A binder for this site on triosephosphate isomerase from an Acidobacteriota bacterium faced a mixed chemical problem. Helices and loops placed leucine and methionine close to arginine, aspartate and glutamate. Covering nonpolar side chains is generally favorable, whereas taking water from a charged group is costly unless a partner replaces it.

Target sequence: MPGRYAIANWKMNLPPEGIDAYLQRLRAPDGARVVIAPPFPYVKELVRRATVAGQNCADRPSGPLTGEVSASMLRDCGATFVIIGHSERRSSFCEDDAMIARKLAVAIDSGLTPILCVGEAQNVRDSGGAATFVANQIKLSAVPPLDRAAEVVIAYEPVWAIGTGRNATGAMVAEMVTEIREALTRFWPARHAKNTPILYGGSVTPDNLADLCENGDVDGYLVGGASLDPLKFSMICEGVANLGQS

Starting nanobody sequence: EVQLLESGGGEVQPGGSLRLSCAASGFTLDDYFLSWYRQAPGKQREWVSTIVGEGLTSYAESVKGRFTISRDNAKNTLYLQMSSLRAEDTAVYYCATRRARSFGGTGDSKKYWGQGTLVTVKP

Modelled complex:
């Protein structure tokens, strides 16, 4: 059975009431593996109190890359996860599949668990190409270090549903989970085929959580804006703990 | 220690209303996820509604707009107000609770269940 994740991607934000107040109010049941992805300057502070993901890492182990943060630096700070290939980085920072594959490889080699983001834009979905597009992203991420990775997490981000007010239905998400699982079976090492957690990374709020939990066939959520509110995120964590239960 | 007791079930006509109560003892409501579930004959138990923290609520799609979860901290009681009842709502209704541990803390996070109360919506 895949692990059950609630991942708070704060992006370039902090909780409005501050980190201490956020953590004091956050509630997380045992059945949900909670990960917080803060901006880089806050990683070391947070690792004493939470499981922490970096929001990105460089595609090389070291070098003259002013401003970049390596996977080994994140690990040294105590992070155990890293988000790779988030849709915002693909669009705003021109990350392509080759760069994402290199990031995936260095993250695994540094002992981090990658959270690999995949997903299609609206025009790809409208043309009927969503499954093929996402399967190709998974194929191009099939790097040799996957043979040594204890776990990799996949986040499905239908780009058209991120921050747009258009929500993917649970049924639509479940279709894509099936397609992603099939792509993992075809292109990744066999050890990852059945056990890789597949998360939903589009808009998640308490309002749409029931449909996603009941019908989405997901192993958890990569949560953006709602993750900054500790009560909303606590509700999502409870939903994760209930996944797969009657 | 932790005990949950449902009441308020019964028979009702389609379109009718009922209010279920869940009396809690052994804990205070503030630090718990508080939920209602139901189980129809021959079906798996399904989630109905949850309330947490300062009153943030969530509902299953099948009941959204017809059911309202609430709590009364003074009476240490969780409620489910059901309206516009349908035959499909016939089930044994359970309240359930789970300690909402402070993040990073350790301790009991087991889910506790009541005994259930039967709601029958006549065809």
């Amino acid at each position: 059975m895949p692990g059950r994740y609630a991942i708070a991607n704060w992006k370039m934000n902090l909780p409005p009431e501050g980190i201490d107040a956020y953590l004091q109010r956050l509630r997380a049941p045992d059945g949900a593996r909670v990960v917080i992805a803060p901006p880089f300057p806050y990683v070391k502070e947070l690792v004493r109190r939470a499981t922490v993901a970096g929001q990105n890492c460089a595609d090389r182990p070291s070098g003259p890359l002013t401003g970049e943060v390596s996977a080994s630096m994140l690990r040294d700070c105590g992070a155990t996860f890293v988000i790779i290939g988030h849709s915002e980085r693909r669009s705003s920072f021109c990350e392509d599949d080759a760069m994402i594959a290199r990031k995936l490889a260095v993250a695994i080699d540094s002992g981090l668990t990658p959270i690999l983001c995949v997903g299609e834009a609206q025009n790809v979905r409208d043309s009927g190409g969503a499954a093929t597009f996402v399967a190709n992203q998974i194929k191009l991420s099939a790097v040799p270090p996957l043979d040594r990775a204890a776990e990799v997490v996949i986040a499905y981000e239908p780009v058209w549903a991120i921050g747009t007010g258009r929500n993917a239905t649970g049924a639509m998400v479940a279709e894509m989970v099936t397609e992603i699982r099939e792509a993992l079976t075809r292109f990744w090492p066999a050890r990852h085929a059945k056990n890789t957690p597949i998360l939903y990374g589009g808009s998640v709020t308490p309002d749409n959580l029931a449909d996603l939990c009941e019908n989405g066939d997901v192993d958890g959520y990569l949560v953006g804006g709602a993750s900054l509110d500790p009560l909303k995120f606590s509700m999502i964590c409870e939903g994760v703990a209930n996944l797969g239960q009657s | 220690e932790v005990q949950l007791l449902e009441s308020g079930g019964g028979e009702v006509q389609p379109g009718g209303s009922l209010r279920l109560s869940c009396a809690a003892s052994g804990f205070t409501l503030d630090d718990y996820f508080l939920s209602w579930y139901r189980q129809a004959p021959g079906k798996q138990r399904e989630w109905v509604s949850t309330i947490v923290g300062e009153g943030l609520t969530s509902y299953a799609e099948s009941v959204k707009g017809r059911f309202t979860i609430s709590r009364d901290n003074a009476k240490n009681t969780l409620y489910l107000q059901m309206s516009s009842l349908r035959a499909e709502d016939t089930a044994v209704y359970y309240c359930a609770t789970r300690r909402a541990r402070s993040f990073g803390g350790t301790g009991d996070s087991k889910k506790y269940w009541g005994q259930g109360t039967l709601v029958t919506v006549k065809p």

All structures and effects described here were computed, and remain plausible but untested predictions. Residues are numbered sequentially along each chain, without an antibody numbering scheme. Each round mutated the template, meaning the best design up to that point.

## Round 1: F103→E

F103, in the binder's CDR3 loop, lay against target L23, L26, V34, I36, R49 and A50, and shared a backbone hydrogen bond with L26. Judged against the template, F103→E conferred no real change in predicted binding, and was not kept. Glutamate gave up those contacts for a salt bridge to target R49, which may have offset the loss.

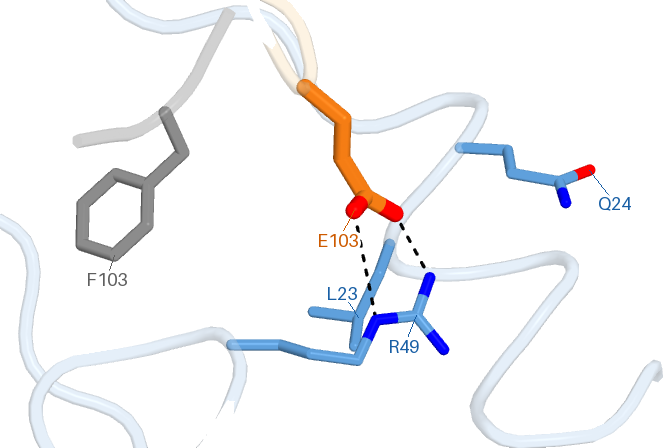
F103→E near target L23, Q24 and R49, with the old binder laid onto the new pose (old side chain gray, new orange, target residues blue). These views use one predicted model apiece and draw its polar contacts as dashes; the discussion ignores those that don't recur across predictions.

## Round 2: L29→M

Binder L29, in CDR1, had no lasting contact with the target. The predicted outcome of L29→M was essentially unchanged binding, and leucine stayed. Methionine found no steady partner either, which probably explains why the exchange mattered so little.

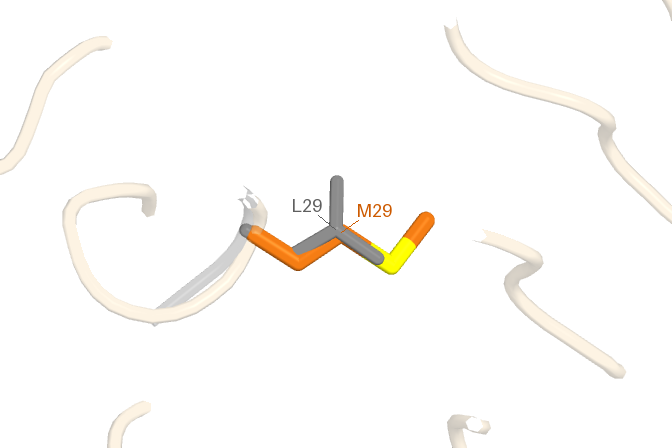
L29→M, with no target residue near enough to be drawn.

## Round 3: E54→D

Binder E54, in CDR2, formed a salt bridge with target R25. With E54→D, the complex was predicted to form less readily, so glutamate remained. The variant could not be placed reliably on the target. Aspartate keeps the charge but is one methylene shorter, and may have lacked the reach.

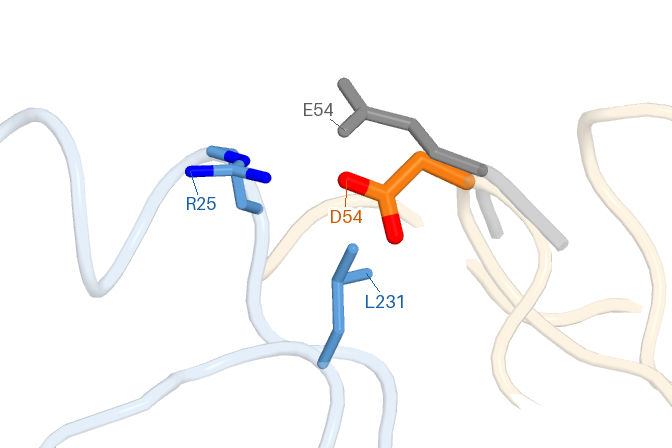
E54→D laid onto the earlier design's pose, with target R25 and L231.

## Round 4: A100→T

Binder A100, in CDR3, rested against target R27 and hydrogen-bonded to it through its own backbone. The call for A100→T was that predicted binding went down, and the template stood. No dependable binding geometry emerged. Threonine branches right beside the backbone and may have crowded this close approach.

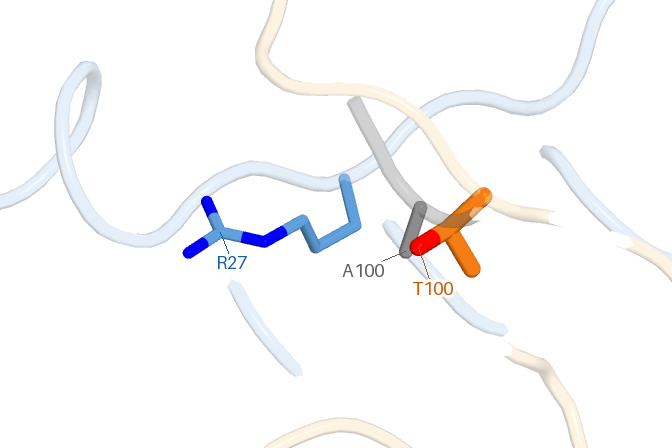
A100→T beside target R27.

## Round 5: A100→E

A100→E put a negative charge where the binder's alanine had touched target R27. Compared with the template, it diminished predicted binding and was dropped. The modelled arrangement was uncertain, but a neighboring arginine apparently could not compensate for the longer side chain.

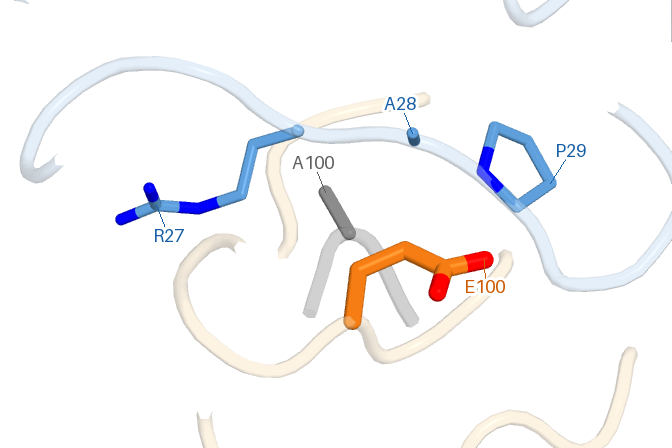
A100→E with target R27, A28 and P29.

## Round 6: A100→F

A100→F added an aromatic ring to the binder's methyl group beside target R27. The outcome was a large loss of predicted binding, so alanine again stayed. No trustworthy complex was obtained. Rings can stack on arginine, but this one probably lacked the room.

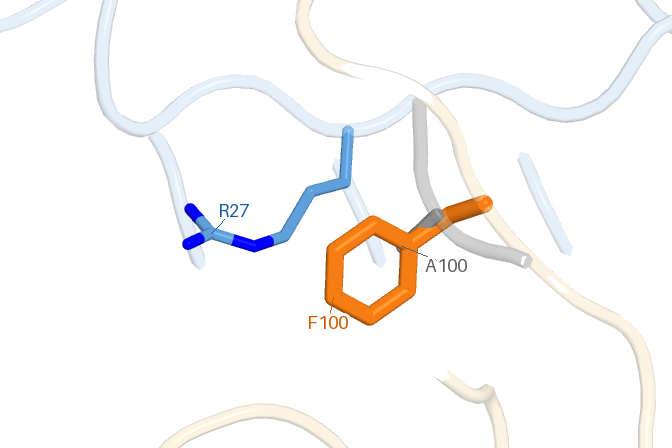
A100→F next to target R27.

## Round 7: G53→I

Binder G53, in CDR2, only grazed target L231. After G53→I, the complex was expected to form more readily, and the variant became the template. Isoleucine made no steady target contact, while binder S109 shifted its packing from target D30 to P29. These contacts did not explain the gain, though replacing a flexible glycine may have steadied the loop.

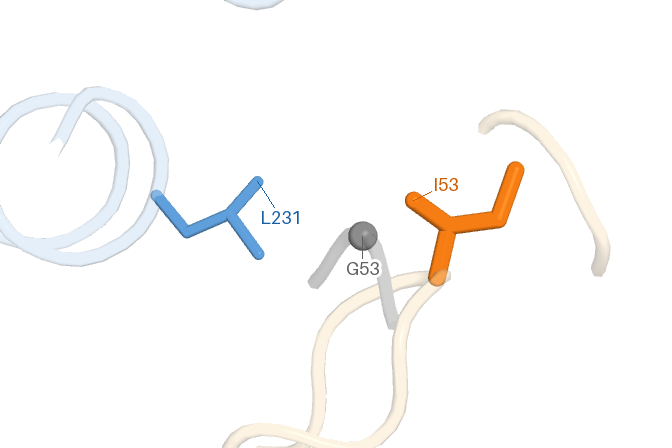
G53→I near target L231.

## Round 8: V52→I

Binder V52, also in CDR2, lay against target M235. For V52→I, the call was that predicted binding went up, and the mutation was carried forward. I52 touched both target L231 and M235, and the neighboring binder I53 now met target R27 and L231. One extra carbon seemed to improve the fit of the loop over this nonpolar patch.

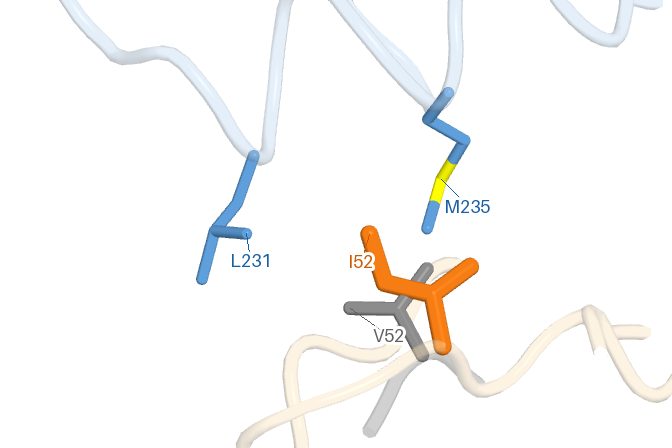
V52→I with target L231 and M235.

## Round 9: L56→F

L56, in the binder's CDR2, covered L231, K232 and M235 on a target helix. Relative to the template, L56→F conferred improved predicted binding, and it was adopted. Phenylalanine touched the same residues. Its broad ring probably covered the leucine, the methionine and the hydrocarbon stem of the lysine more fully.

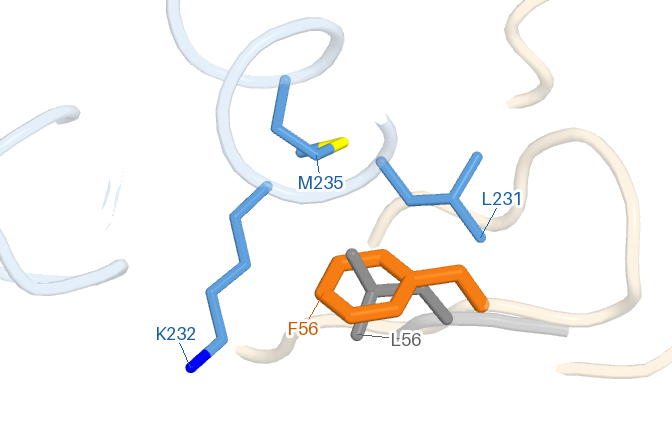
L56→F with target L231, K232 and M235.

## Round 10: F56→V

F56→V exchanged the binder's new ring, which lay over target L231, K232 and M235, for a short branched side chain. The computed outcome was a large loss of binding, and F56 was retained. Valine reached only L231. Taken with the leucine result, this suggested that the position needed size as well as hydrophobicity.

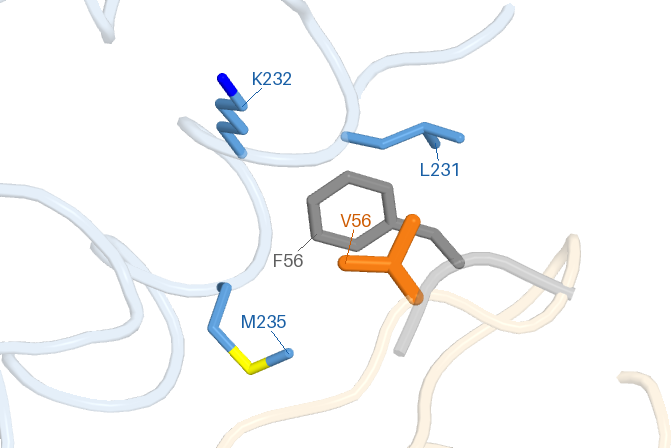
F56→V beside target L231, K232 and M235.

## Round 11: R98→T

Binder R98, in CDR3, packed against target P29, E238 and A241, formed a salt bridge with E238 and hydrogen-bonded to N242. With R98→T, the complex was predicted to form far less readily, and the mutation was discarded. The variant had no reliable placement. Threonine, short and neutral, presumably could replace neither arginine's long stem nor its charged tip.

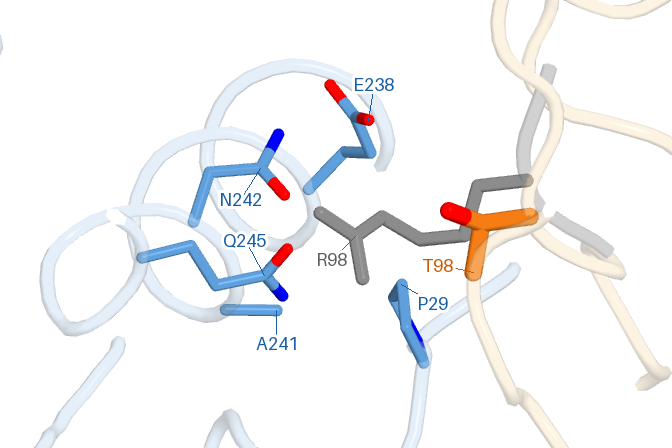
R98→T with target P29, E238, A241, N242 and Q245.

## Round 12: A100→K

Binder A100 still touched target R27 and kept its backbone hydrogen bond there. The call for A100→K was that predicted binding fell sharply, leaving the template as it was. No convincing pose was found. Lysine likely brought both excess bulk and a positive charge too near the arginine.

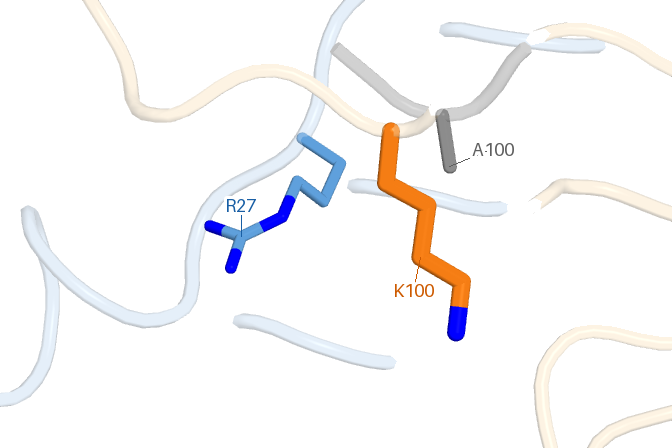
A100→K beside target R27.

## Round 13: I52→Q

I52→Q introduced an amide where the binder's isoleucine had met target L231 and M235. Judged against the template, it greatly diminished predicted binding and was set aside. The complex could not be modelled with confidence. Glutamine would probably have had to shed water against side chains that offered little hydrogen bonding in return.

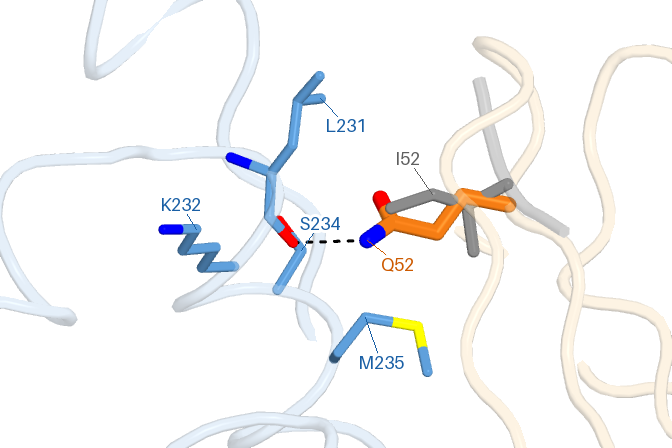
I52→Q with target L231, K232, S234 and M235.

## Round 14: A100→V

A100→V added two methyl groups to the binder residue resting on target R27. The outcome was a loss of predicted binding, and alanine was kept. Valine preserved the R27 contacts and reached target P29. However, binder F33 lost its contact with P29, and binder R101 lost both its backbone hydrogen bond to target A28 and its packing against target D30. Even modest bulk seemed to come at the expense of other contacts.

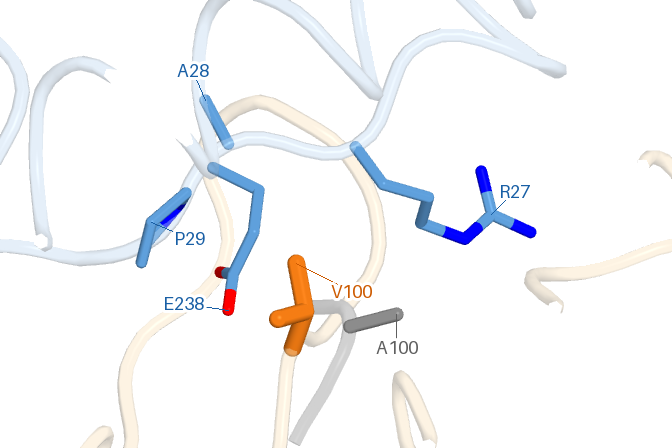
A100→V with target R27, A28, P29 and E238.

## Round 15: E54→W

By now binder E54 touched target L231 as well as pairing with R25. After E54→W, the complex was expected to form much less readily, so the template held. Tryptophan lay against both residues but could make no salt bridge. Binder I53 also lost contact with L231, and binder S109 lost a hydrogen bond to target D30. Together with the aspartate result, this implied that both charge and reach mattered.

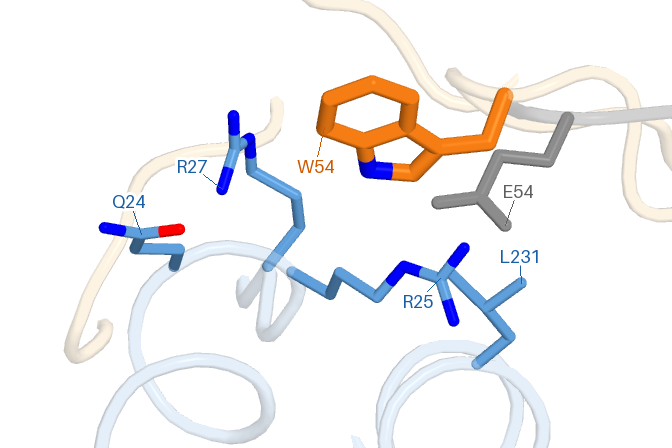
E54→W with target Q24, R25, R27 and L231.

## Round 16: F103→K and G107→N

Binder F103 sat among target L23, L26, V34 and A50, with a backbone hydrogen bond to L26, while binder G107 just brushed target D30. For F103→K with G107→N, the call was that predicted binding went down, and neither was kept. K103 had no steady partner, N107 still only brushed D30, and binder S109 lost its hydrogen bonds to D30. Unlike glutamate, lysine could not offset lost packing by pairing with target R49. That may have contributed, but the effects of the two mutations could not be separated.

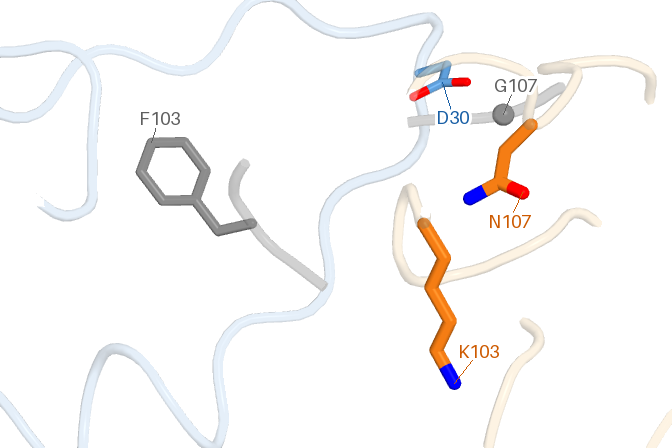
F103→K and G107→N with target D30, the old binder laid onto the new pose.

## Round 17: I52→L and S102→P

Binder I52 packed against target L231 and M235, and binder S102 lightly touched target L26 and R27. Against the template, I52→L with S102→P conferred improved predicted binding, and both were carried forward. L52 only skimmed target L231 and S234, P102 kept serine's light contacts, and binder R101 gained a hydrogen bond to the backbone of target A28. Proline may have stiffened CDR3 in a useful shape, but neither mutation was tried alone, so neither could take the credit.

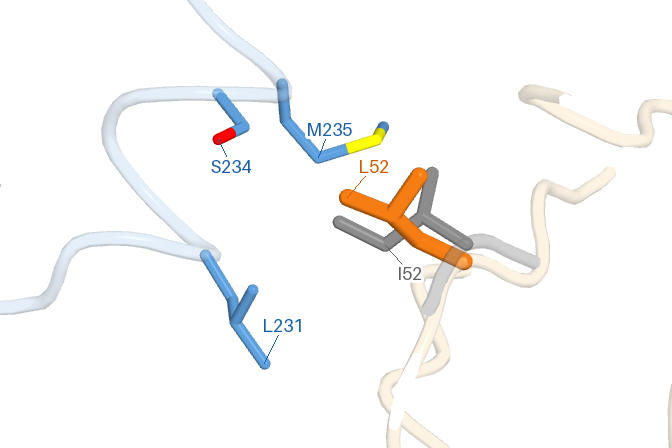
I52→L with target L231, S234 and M235.

## What the target wanted

The best design came from round 17. It carried V52→L, G53→I, L56→F and S102→P, and was predicted to bind far better than the start, with a confidently modelled interface.

Final sequence: EVQLLESGGGEVQPGGSLRLSCAASGFTLDDYFLSWYRQAPGKQREWVSTILIEGFTSYAESVKGRFTISRDNAKNTLYLQMSSLRAEDTAVYYCATRRARPFGGTGDSKKYWGQGTLVTVKP

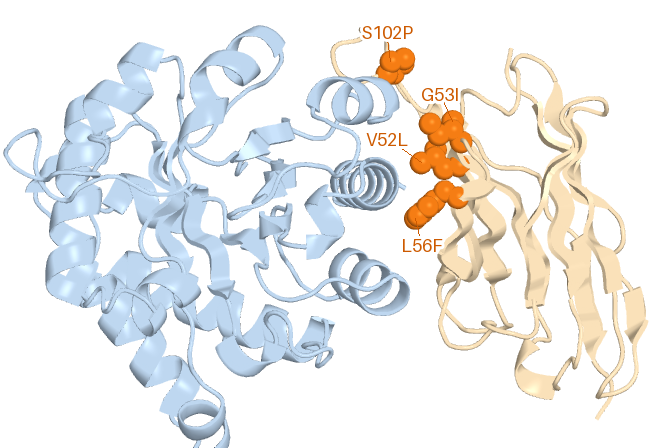
The whole final complex, with the target pale blue, the binder pale orange and side chains that differ from the start as orange spheres.

The predictions favored nonpolar cover from CDR2 around target L231 and M235: phenylalanine at binder position 56, isoleucine at 53, and at 52 either isoleucine or, alongside P102, leucine. They also favored long, complementary charges, with binder E54 reaching target R25 and binder R98 reaching target E238 and N242. Binder F33, W47, T50 and K111 added contacts but were never varied.

Along the target loop from L26 to D30, the predictions favored a close approach by CDR3, with backbone hydrogen bonds and a small alanine at binder position 100. Position 103 accepted either phenylalanine for packing or glutamate for a salt bridge, whereas lysine there, paired with N107, fared worse. The binder changes to avoid, on these predictions, were enlarging residue 100, putting a polar side chain at 52, shrinking 56, and giving up the charge or reach of E54 and R98.